# Side-chain replacements in a minibinder against prephenate dehydratase

The starting design is a 63-residue, three-helix minibinder modelled against prephenate dehydratase.

Starting design: SERERRVLRAIERFLEYFEKFAATGNYDASELRRAFRKFESFLEAVERGSLSPEDFELFMALF

Target: MNEIGRPDNDDRGGRTAFQGAPGAFSHEACVELRPWDEHVPFETFAEAIEAVKSGACDCALIPVENSTIGAVEPAATLVASAKLEQVADVWRPIQIALMALDGVEIGEIRTVSSHPVALRQCAGKLAAMGVEVVEAFDTAGAARAVAEGGDRSHAALAPLAAAEVYGLSVLRHDLQDSTENRTRFVLLARAAA

In silico complex, binder last:
Amino acid sequence: MNEIGRPDNDDRGGRTAFQGAPGAFSHEACVELRPWDEHVPFETFAEAIEAVKSGACDCALIPVENSTIGAVEPAATLVASAKLEQVADVWRPIQIALMALDGVEIGEIRTVSSHPVALRQCAGKLAAMGVEVVEAFDTAGAARAVAEGGDRSHAALAPLAAAEVYGLSVLRHDLQDSTENRTRFVLLARAAA
Amino acid sequence: SERERRVLRAIERFLEYFEKFAATGNYDASELRRAFRKFESFLEAVERGSLSPEDFELFMALF
């Protein structure tokens, strides 16, 4: 169980802020780590953190380090100066799923699209599938394009959360070739009393 | 200056990225707006020296 920071109060779900688009990697992190919460997207790390300070959200899940990039700026600096309590600190591997229109079988897929980085992270498994790869502007956008396009032979690689956001079916989990690319998230909340 | 070179390299990476996808039209207005907001944050970090221009693709993909 990768869940973190479960609240004591069972009478209502909380609100977890994150920076990014619905269906992006930070959204998937919220879905996995805080499944009981509403997950609220913000355009910037600063806005997500401010939502906790103002009480609009109960906590924020913020990426602060990545194994390849190092410190995730400006997030790491904002977290350090936020004057909020870090109630959890976890590393997660990059997790990428294959998704398509409802009822599609994996053998029907001829084309897979995603951001170039996501395609490279899955290159070995994609080669084994024998599909054509197409670069897309971003991962959640590739999932949106599959959902809107109606082409049953086209699939997207994206974080698992994108499938629910866009009403797609997951054909395979964990398409990433390795777990060496990892992101460290911290959970921020207002300090108790 | 080294700061200016880092900033110029980051801008070049973004222009190459945008140019690659501009003709396709496979993005909507909100996706584009978010990409500019992300790049703005990335550029500030590169200017301060806390990220490298070489981190561009991974940063844009993951965050």

On binder helix 1, Tyr17 and Phe21 lie against target Phe137, and Lys20 pairs with target Glu135. Binder Tyr27 and Ala35 also meet target Phe137. Binder Asp28 and Glu31 form salt bridges with target Arg144, as Arg37 on helix 2 does with target Glu43 and Glu47. Helix 3 runs past target Ile69 and Val117, and the binder's terminal Phe63 sits among target Pro63, Val72 and Thr183.

All structures and outcomes here are computed predictions, and none has been checked by experiment. Each round modifies the incumbent, the best design so far, and is compared with it. Replacements always refer to binder positions.

Round 1. D28T outperforms the starting design in silico and becomes the incumbent. This loop position gives up its salt bridge with target Arg144, but threonine still rests against the arginine. Binder Glu31 already offers that residue a negative charge, so a second acid may be unnecessary.

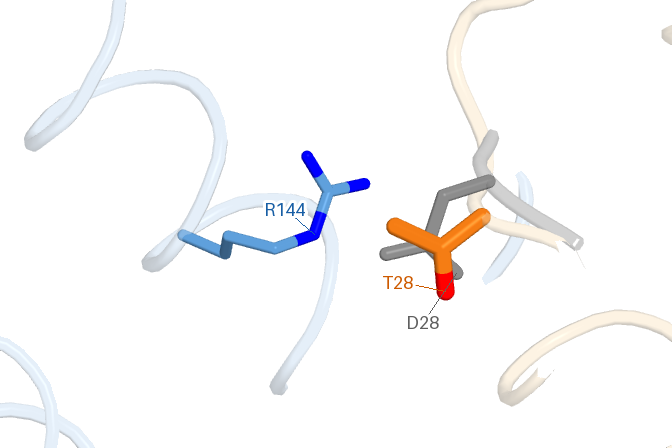
D28T beside target Arg144, with the old side chain in gray, the new one in orange and the target in blue. The close-ups each come from a single predicted structure, whose polar contacts are dashed; a bond that most other predictions lack is treated as absent in the text.

Round 2. L51M and L62M together are predicted to boost binding, and both are kept. Loop residue Met51 retains leucine's contact with target Ile69 and extends to Val72 and Glu73. On helix 3, Met62 meets target Phe25 and Ile94 as before. Unbranched, flexible methionine may follow this surface more closely, though neither replacement is tested alone.

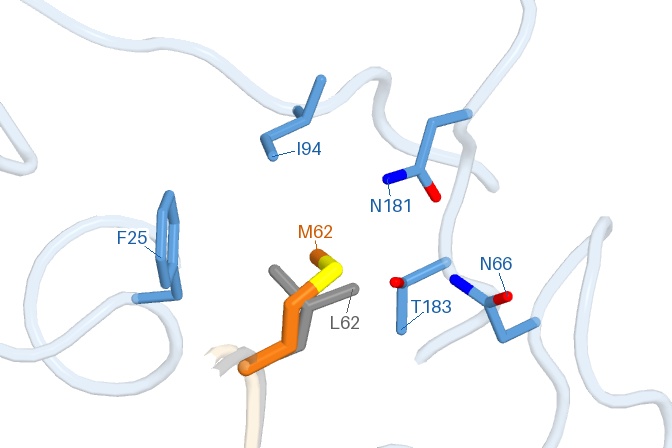
L62M among target Phe25, Asn66, Ile94, Asn181 and Thr183.

Round 3. With R34A, L58I and A61G, the design is less likely to bind, by the model, and is dropped. Ala34 cannot reach target Ala21 as arginine did, and Gly61 loses alanine's fit against target His115 and Val117. Ile58 keeps target Thr68 and Ile69 and adds Val117. The two shortened side chains are therefore the likelier cause.

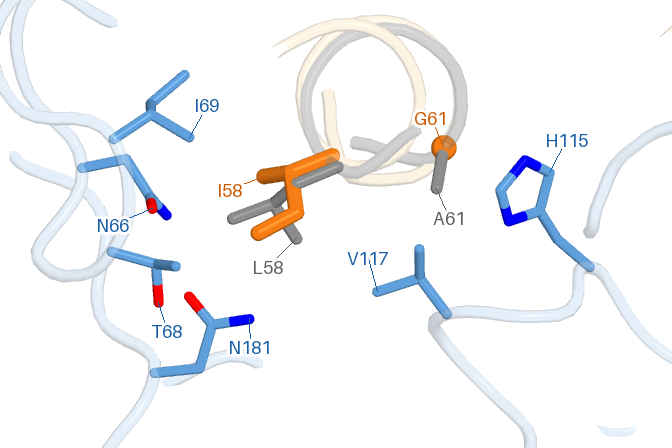
L58I and A61G near target Thr68, Ile69, His115 and Val117.

Round 4. The pair N26K and Y27F underperforms in silico, leaving the incumbent in place. In the binder's first loop, Lys26 only grazes target Arg144, while Phe27 meets target Phe137 as tyrosine did. Binder Glu31 loses its close fit against the arginine. An added positive charge there may be unfavorable, but the missing tyrosine hydroxyl could also matter.

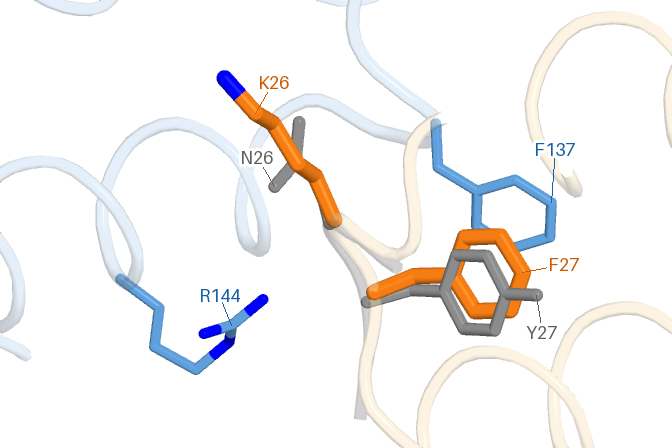
N26K and Y27F with target Phe137 and Arg144.

Round 5. T28L with A45L is predicted to diminish binding sharply and is discarded. Leu28 still touches target Arg144, and Leu45 on helix 2 adds target Pro74 to its contact with Glu73. However, binder Ser41 loses that proline, and binder Arg37 loses its salt bridge to target Glu47. The extra bulk may disturb how helix 2 is seated.

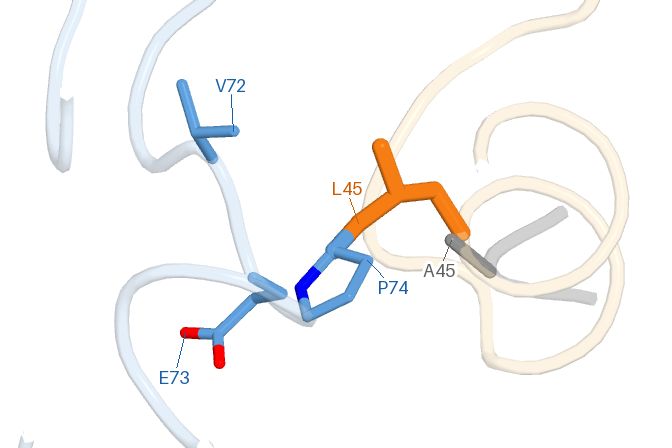
A45L beside target Val72, Glu73 and Pro74.

Round 6. E31M, A35S and F63S leave the design far less likely to bind, by the model, and none is kept. Met31 forfeits the salt bridge with target Arg144 and, like Ser35, lies against target Phe137. Ser63 hydrogen-bonds to target Gln19 but vacates the space the ring filled among target Pro63, Asn66, Ile69, Val72 and Thr183. Both the lost charge pair and the emptied pocket plausibly contribute.

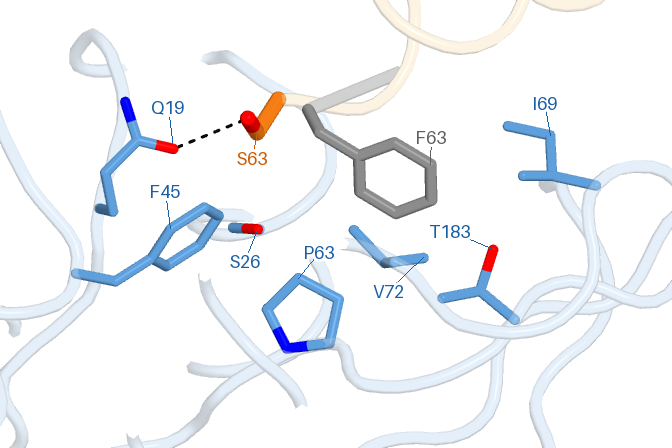
F63S with target Gln19, Pro63, Ile69, Val72 and Thr183.

Round 7. T28Q alone underperforms in silico, so threonine stays. Glutamine also contacts target Arg144, but binder Glu31 trades its close fit against that arginine for one against target Phe137. A longer side chain at position 28 may crowd its neighbor, a reading consistent with the same loss of fit alongside Leu28.

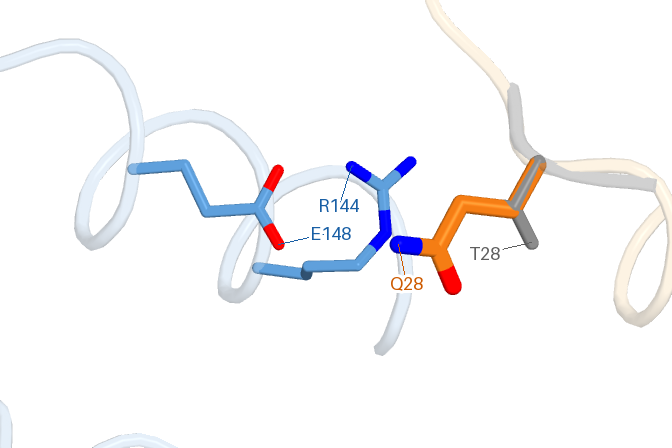
T28Q near target Arg144 and Glu148.

Round 8. Y17W, Y27Q and D55V are predicted to diminish binding greatly and are set aside. In the incumbent, both tyrosines lie against target Phe137, Tyr17 hydrogen-bonds to its backbone, and Asp55 touches target Ile69. The variant cannot be placed reliably on the target, so there are no new contacts to explain the result.

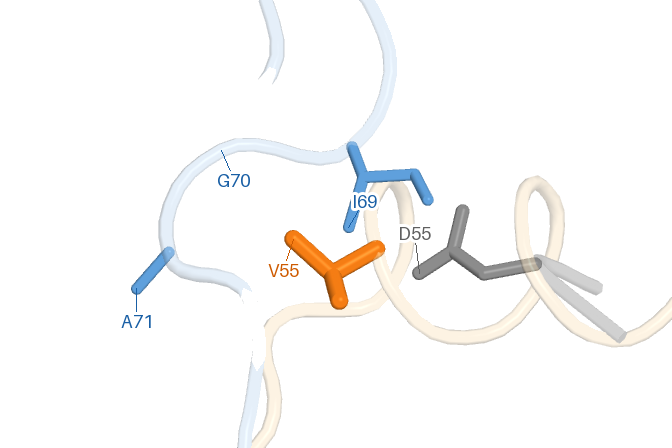
D55V laid onto the earlier design's pose, near target Ile69, Gly70 and Ala71.

Round 9. Combining A35M with F63S underperforms heavily in silico, and the incumbent stands. Met35 preserves alanine's contact with target Phe137. Ser63 again abandons the ring's pocket and merely brushes the target around Gln19, while binder Met62 leaves target Phe25 and Ile94 for Asn66 and Val72. Two large losses sharing F63S suggest that the ring matters, although neither isolates it.

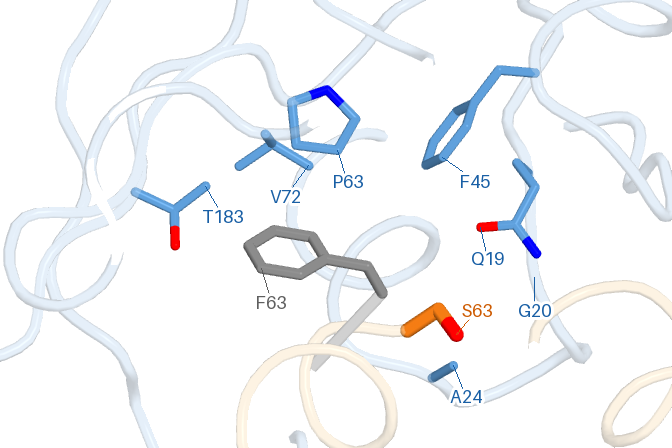
F63S with target Gln19, Gly20, Ala24, Pro63, Val72 and Thr183.

Round 10. L32V, S41E and L58I make the design more likely to bind, by the model, and all three enter the incumbent. Where serine touched only target Pro74, Glu41 on helix 2 also reaches target Thr44 and Phe45 and hydrogen-bonds to the backbone of Phe45 and Ala46. These residues begin a target helix, where free amide groups typically welcome a carboxylate. Val32 remains marginal at target Phe137, and Ile58 keeps leucine's contacts, so Glu41 is the probable, though unproven, source of the gain.

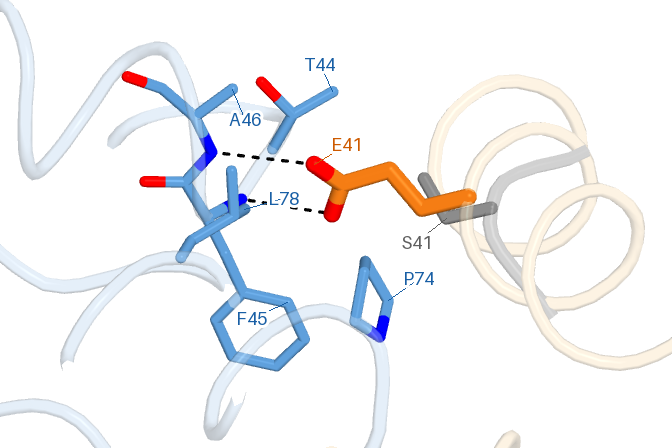
S41E beside target Thr44, Phe45, Ala46 and Pro74.

Round 11. R33F, E41Q and F59D are predicted to diminish binding steeply and are not retained. Phe33 still touches target Glu43 but cannot form arginine's salt bridge. Gln41 keeps the hydrogen bond to target Phe45 and loses the one to Ala46. On helix 3, Asp59 gives up phenylalanine's contact with target Phe45, putting a charge where a nonpolar ring sat. Any of these could contribute.

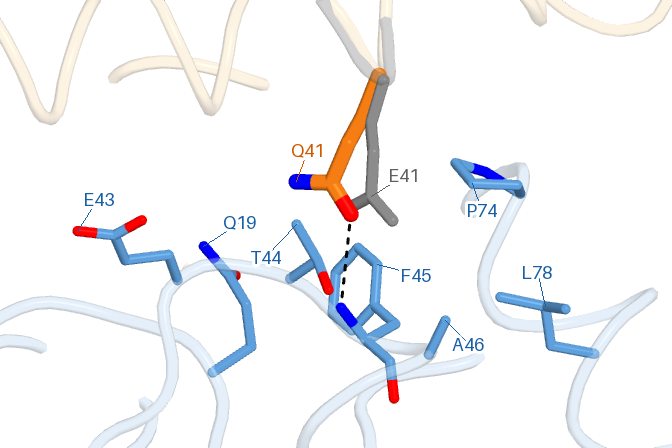
E41Q with target Thr44, Phe45, Ala46 and Pro74.

Round 12. With F21M and A61R, the design is much less likely to bind, by the model, and is rejected. No dependable pose emerges. Binder Phe21 had spanned target Pro116 and Glu135 through Phe137, while Ala61 sat against target His115 and Val117. Methionine may cover the first patch poorly, and arginine may be too large for the second.

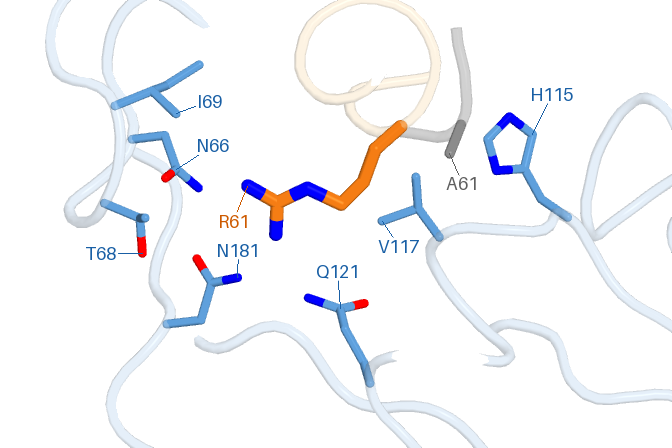
A61R near target Asn66, Thr68, His115, Val117 and Gln121.

Round 13. R37Y plus A61G underperforms in silico and is not carried forward. Tyr37 stays against target Glu43 but loses the salt bridges to it and Glu47, an acidic patch that probably prefers a positive partner. Gly61 only skims the target, and as in round 3, binder Phe63 loses its backbone hydrogen bond to target Gln19.

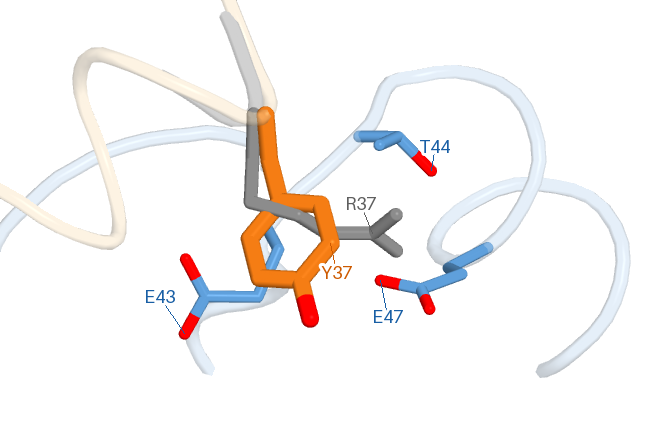
R37Y beside target Glu43, Thr44 and Glu47.

Round 14. K20W, D55F and I58N are predicted to diminish binding severely, so the incumbent holds. The binder shifts on the target: Trp20 lies against target Ile69, whereas lysine paired with target Glu135, and Phe55 and Asn58 make no lasting contact. Binder Tyr27 also leaves target Phe137. Altering anchors on helices 1 and 3 at once may undo the original placement.

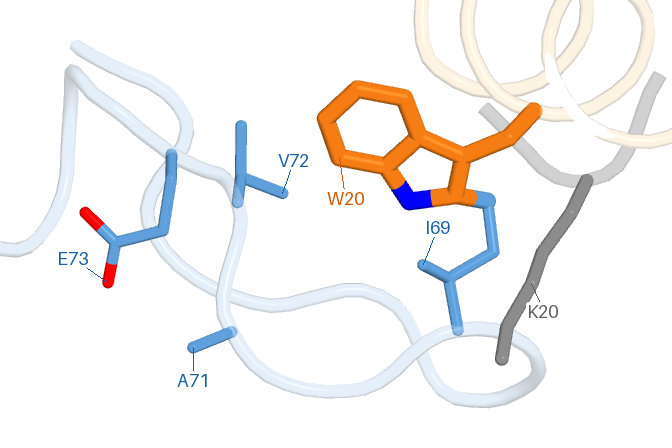
K20W with the old binder laid onto the new pose, near target Ile69, Ala71, Val72 and Glu73.

Round 15. F59K by itself underperforms by a wide margin in silico and is discarded. Binder Phe59 had rested against target Phe45, and with lysine the model cannot settle on a placement. The position appears to need a nonpolar side chain, whether for the interface or the binder's own fold, which also fits the result with Asp59.

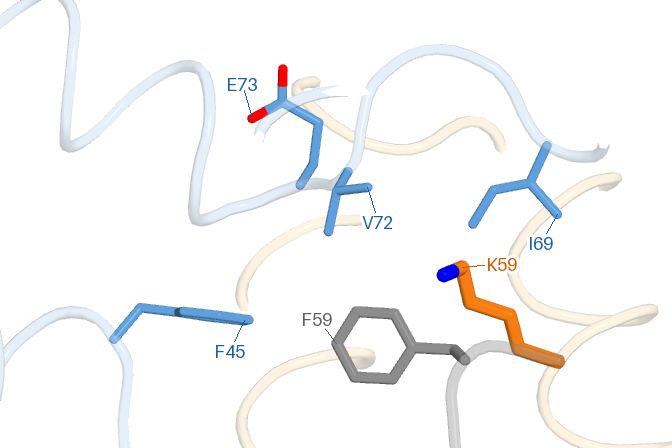
F59K laid onto the earlier design's pose, with target Phe45, Ile69, Val72 and Glu73.

Round 16. Y17Q, N26V and M51Q make the design less likely to bind, by the model, and are dropped. Gln17 loses tyrosine's close contact and hydrogen bond with target Phe137, and Val26 stays peripheral. Gln51 exchanges contact with target Val72 for hydrogen bonds to the backbone of Ala71 and Glu73. These new bonds apparently do not offset the losses.

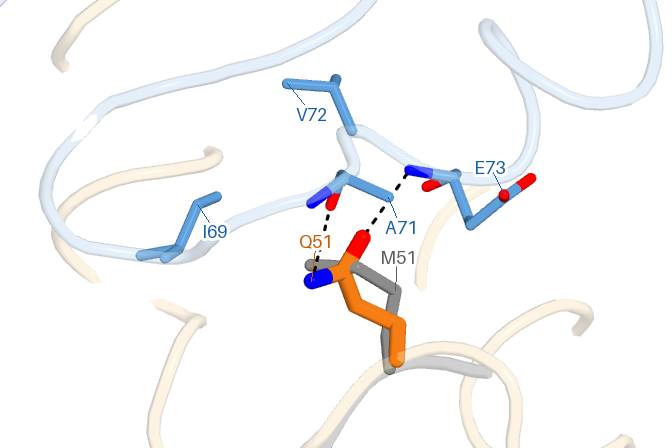
M51Q beside target Ile69, Ala71, Val72 and Glu73.

Round 17. R34V and E41D are predicted to diminish binding, and neither is adopted. Val34 touches target Gly20 without arginine's hydrogen bond to its backbone. Asp41 retains only target Pro74. It has glutamate's charge but one methylene fewer, and seems too short to reach the backbone of target Phe45 and Ala46.

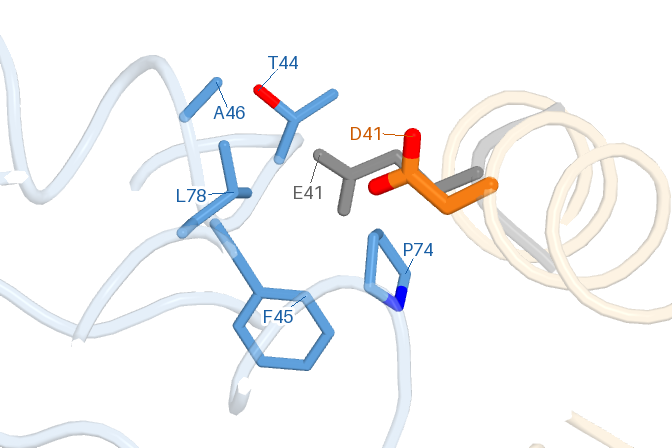
E41D with target Thr44, Phe45, Ala46 and Pro74.

The best design overall comes from round 10. It carries D28T, L32V, S41E, L51M, L58I and L62M, far outperforms the starting design in silico, and has a confidently predicted interface.

Final design: SERERRVLRAIERFLEYFEKFAATGNYTASEVRRAFRKFEEFLEAVERGSMSPEDFEIFMAMF

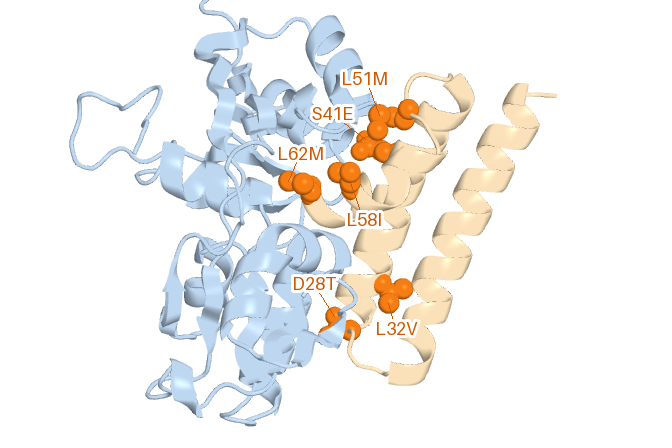
The final complex, with the target in pale blue, the binder in pale orange and side chains that differ from the start as orange spheres.

For this target, the predictions favor aromatic binder residues at positions 17, 21 and 27 around target Phe137, and phenylalanines at 59, against target Phe45, and at 63, in the pocket by target Val72. They favor glutamate at 41 to reach the backbone of target Phe45 and Ala46. They also favor complementary charges: Lys20 for target Glu135, Glu31 for target Arg144, and Arg33 and Arg37 for the acidic patch around target Glu43. Compact threonine suits position 28, methionines suit 51 and 62, and alanines suit 45 and 61. The changes to avoid are a charge at 59, loss of the ring at 63, a shortened side chain at 34 or 41, extra bulk at 28, 45 or 61, and glycine at 61. Only the preferences at 28 and 59 rest on single replacements, and the others are inferred from combined changes and modelled contacts.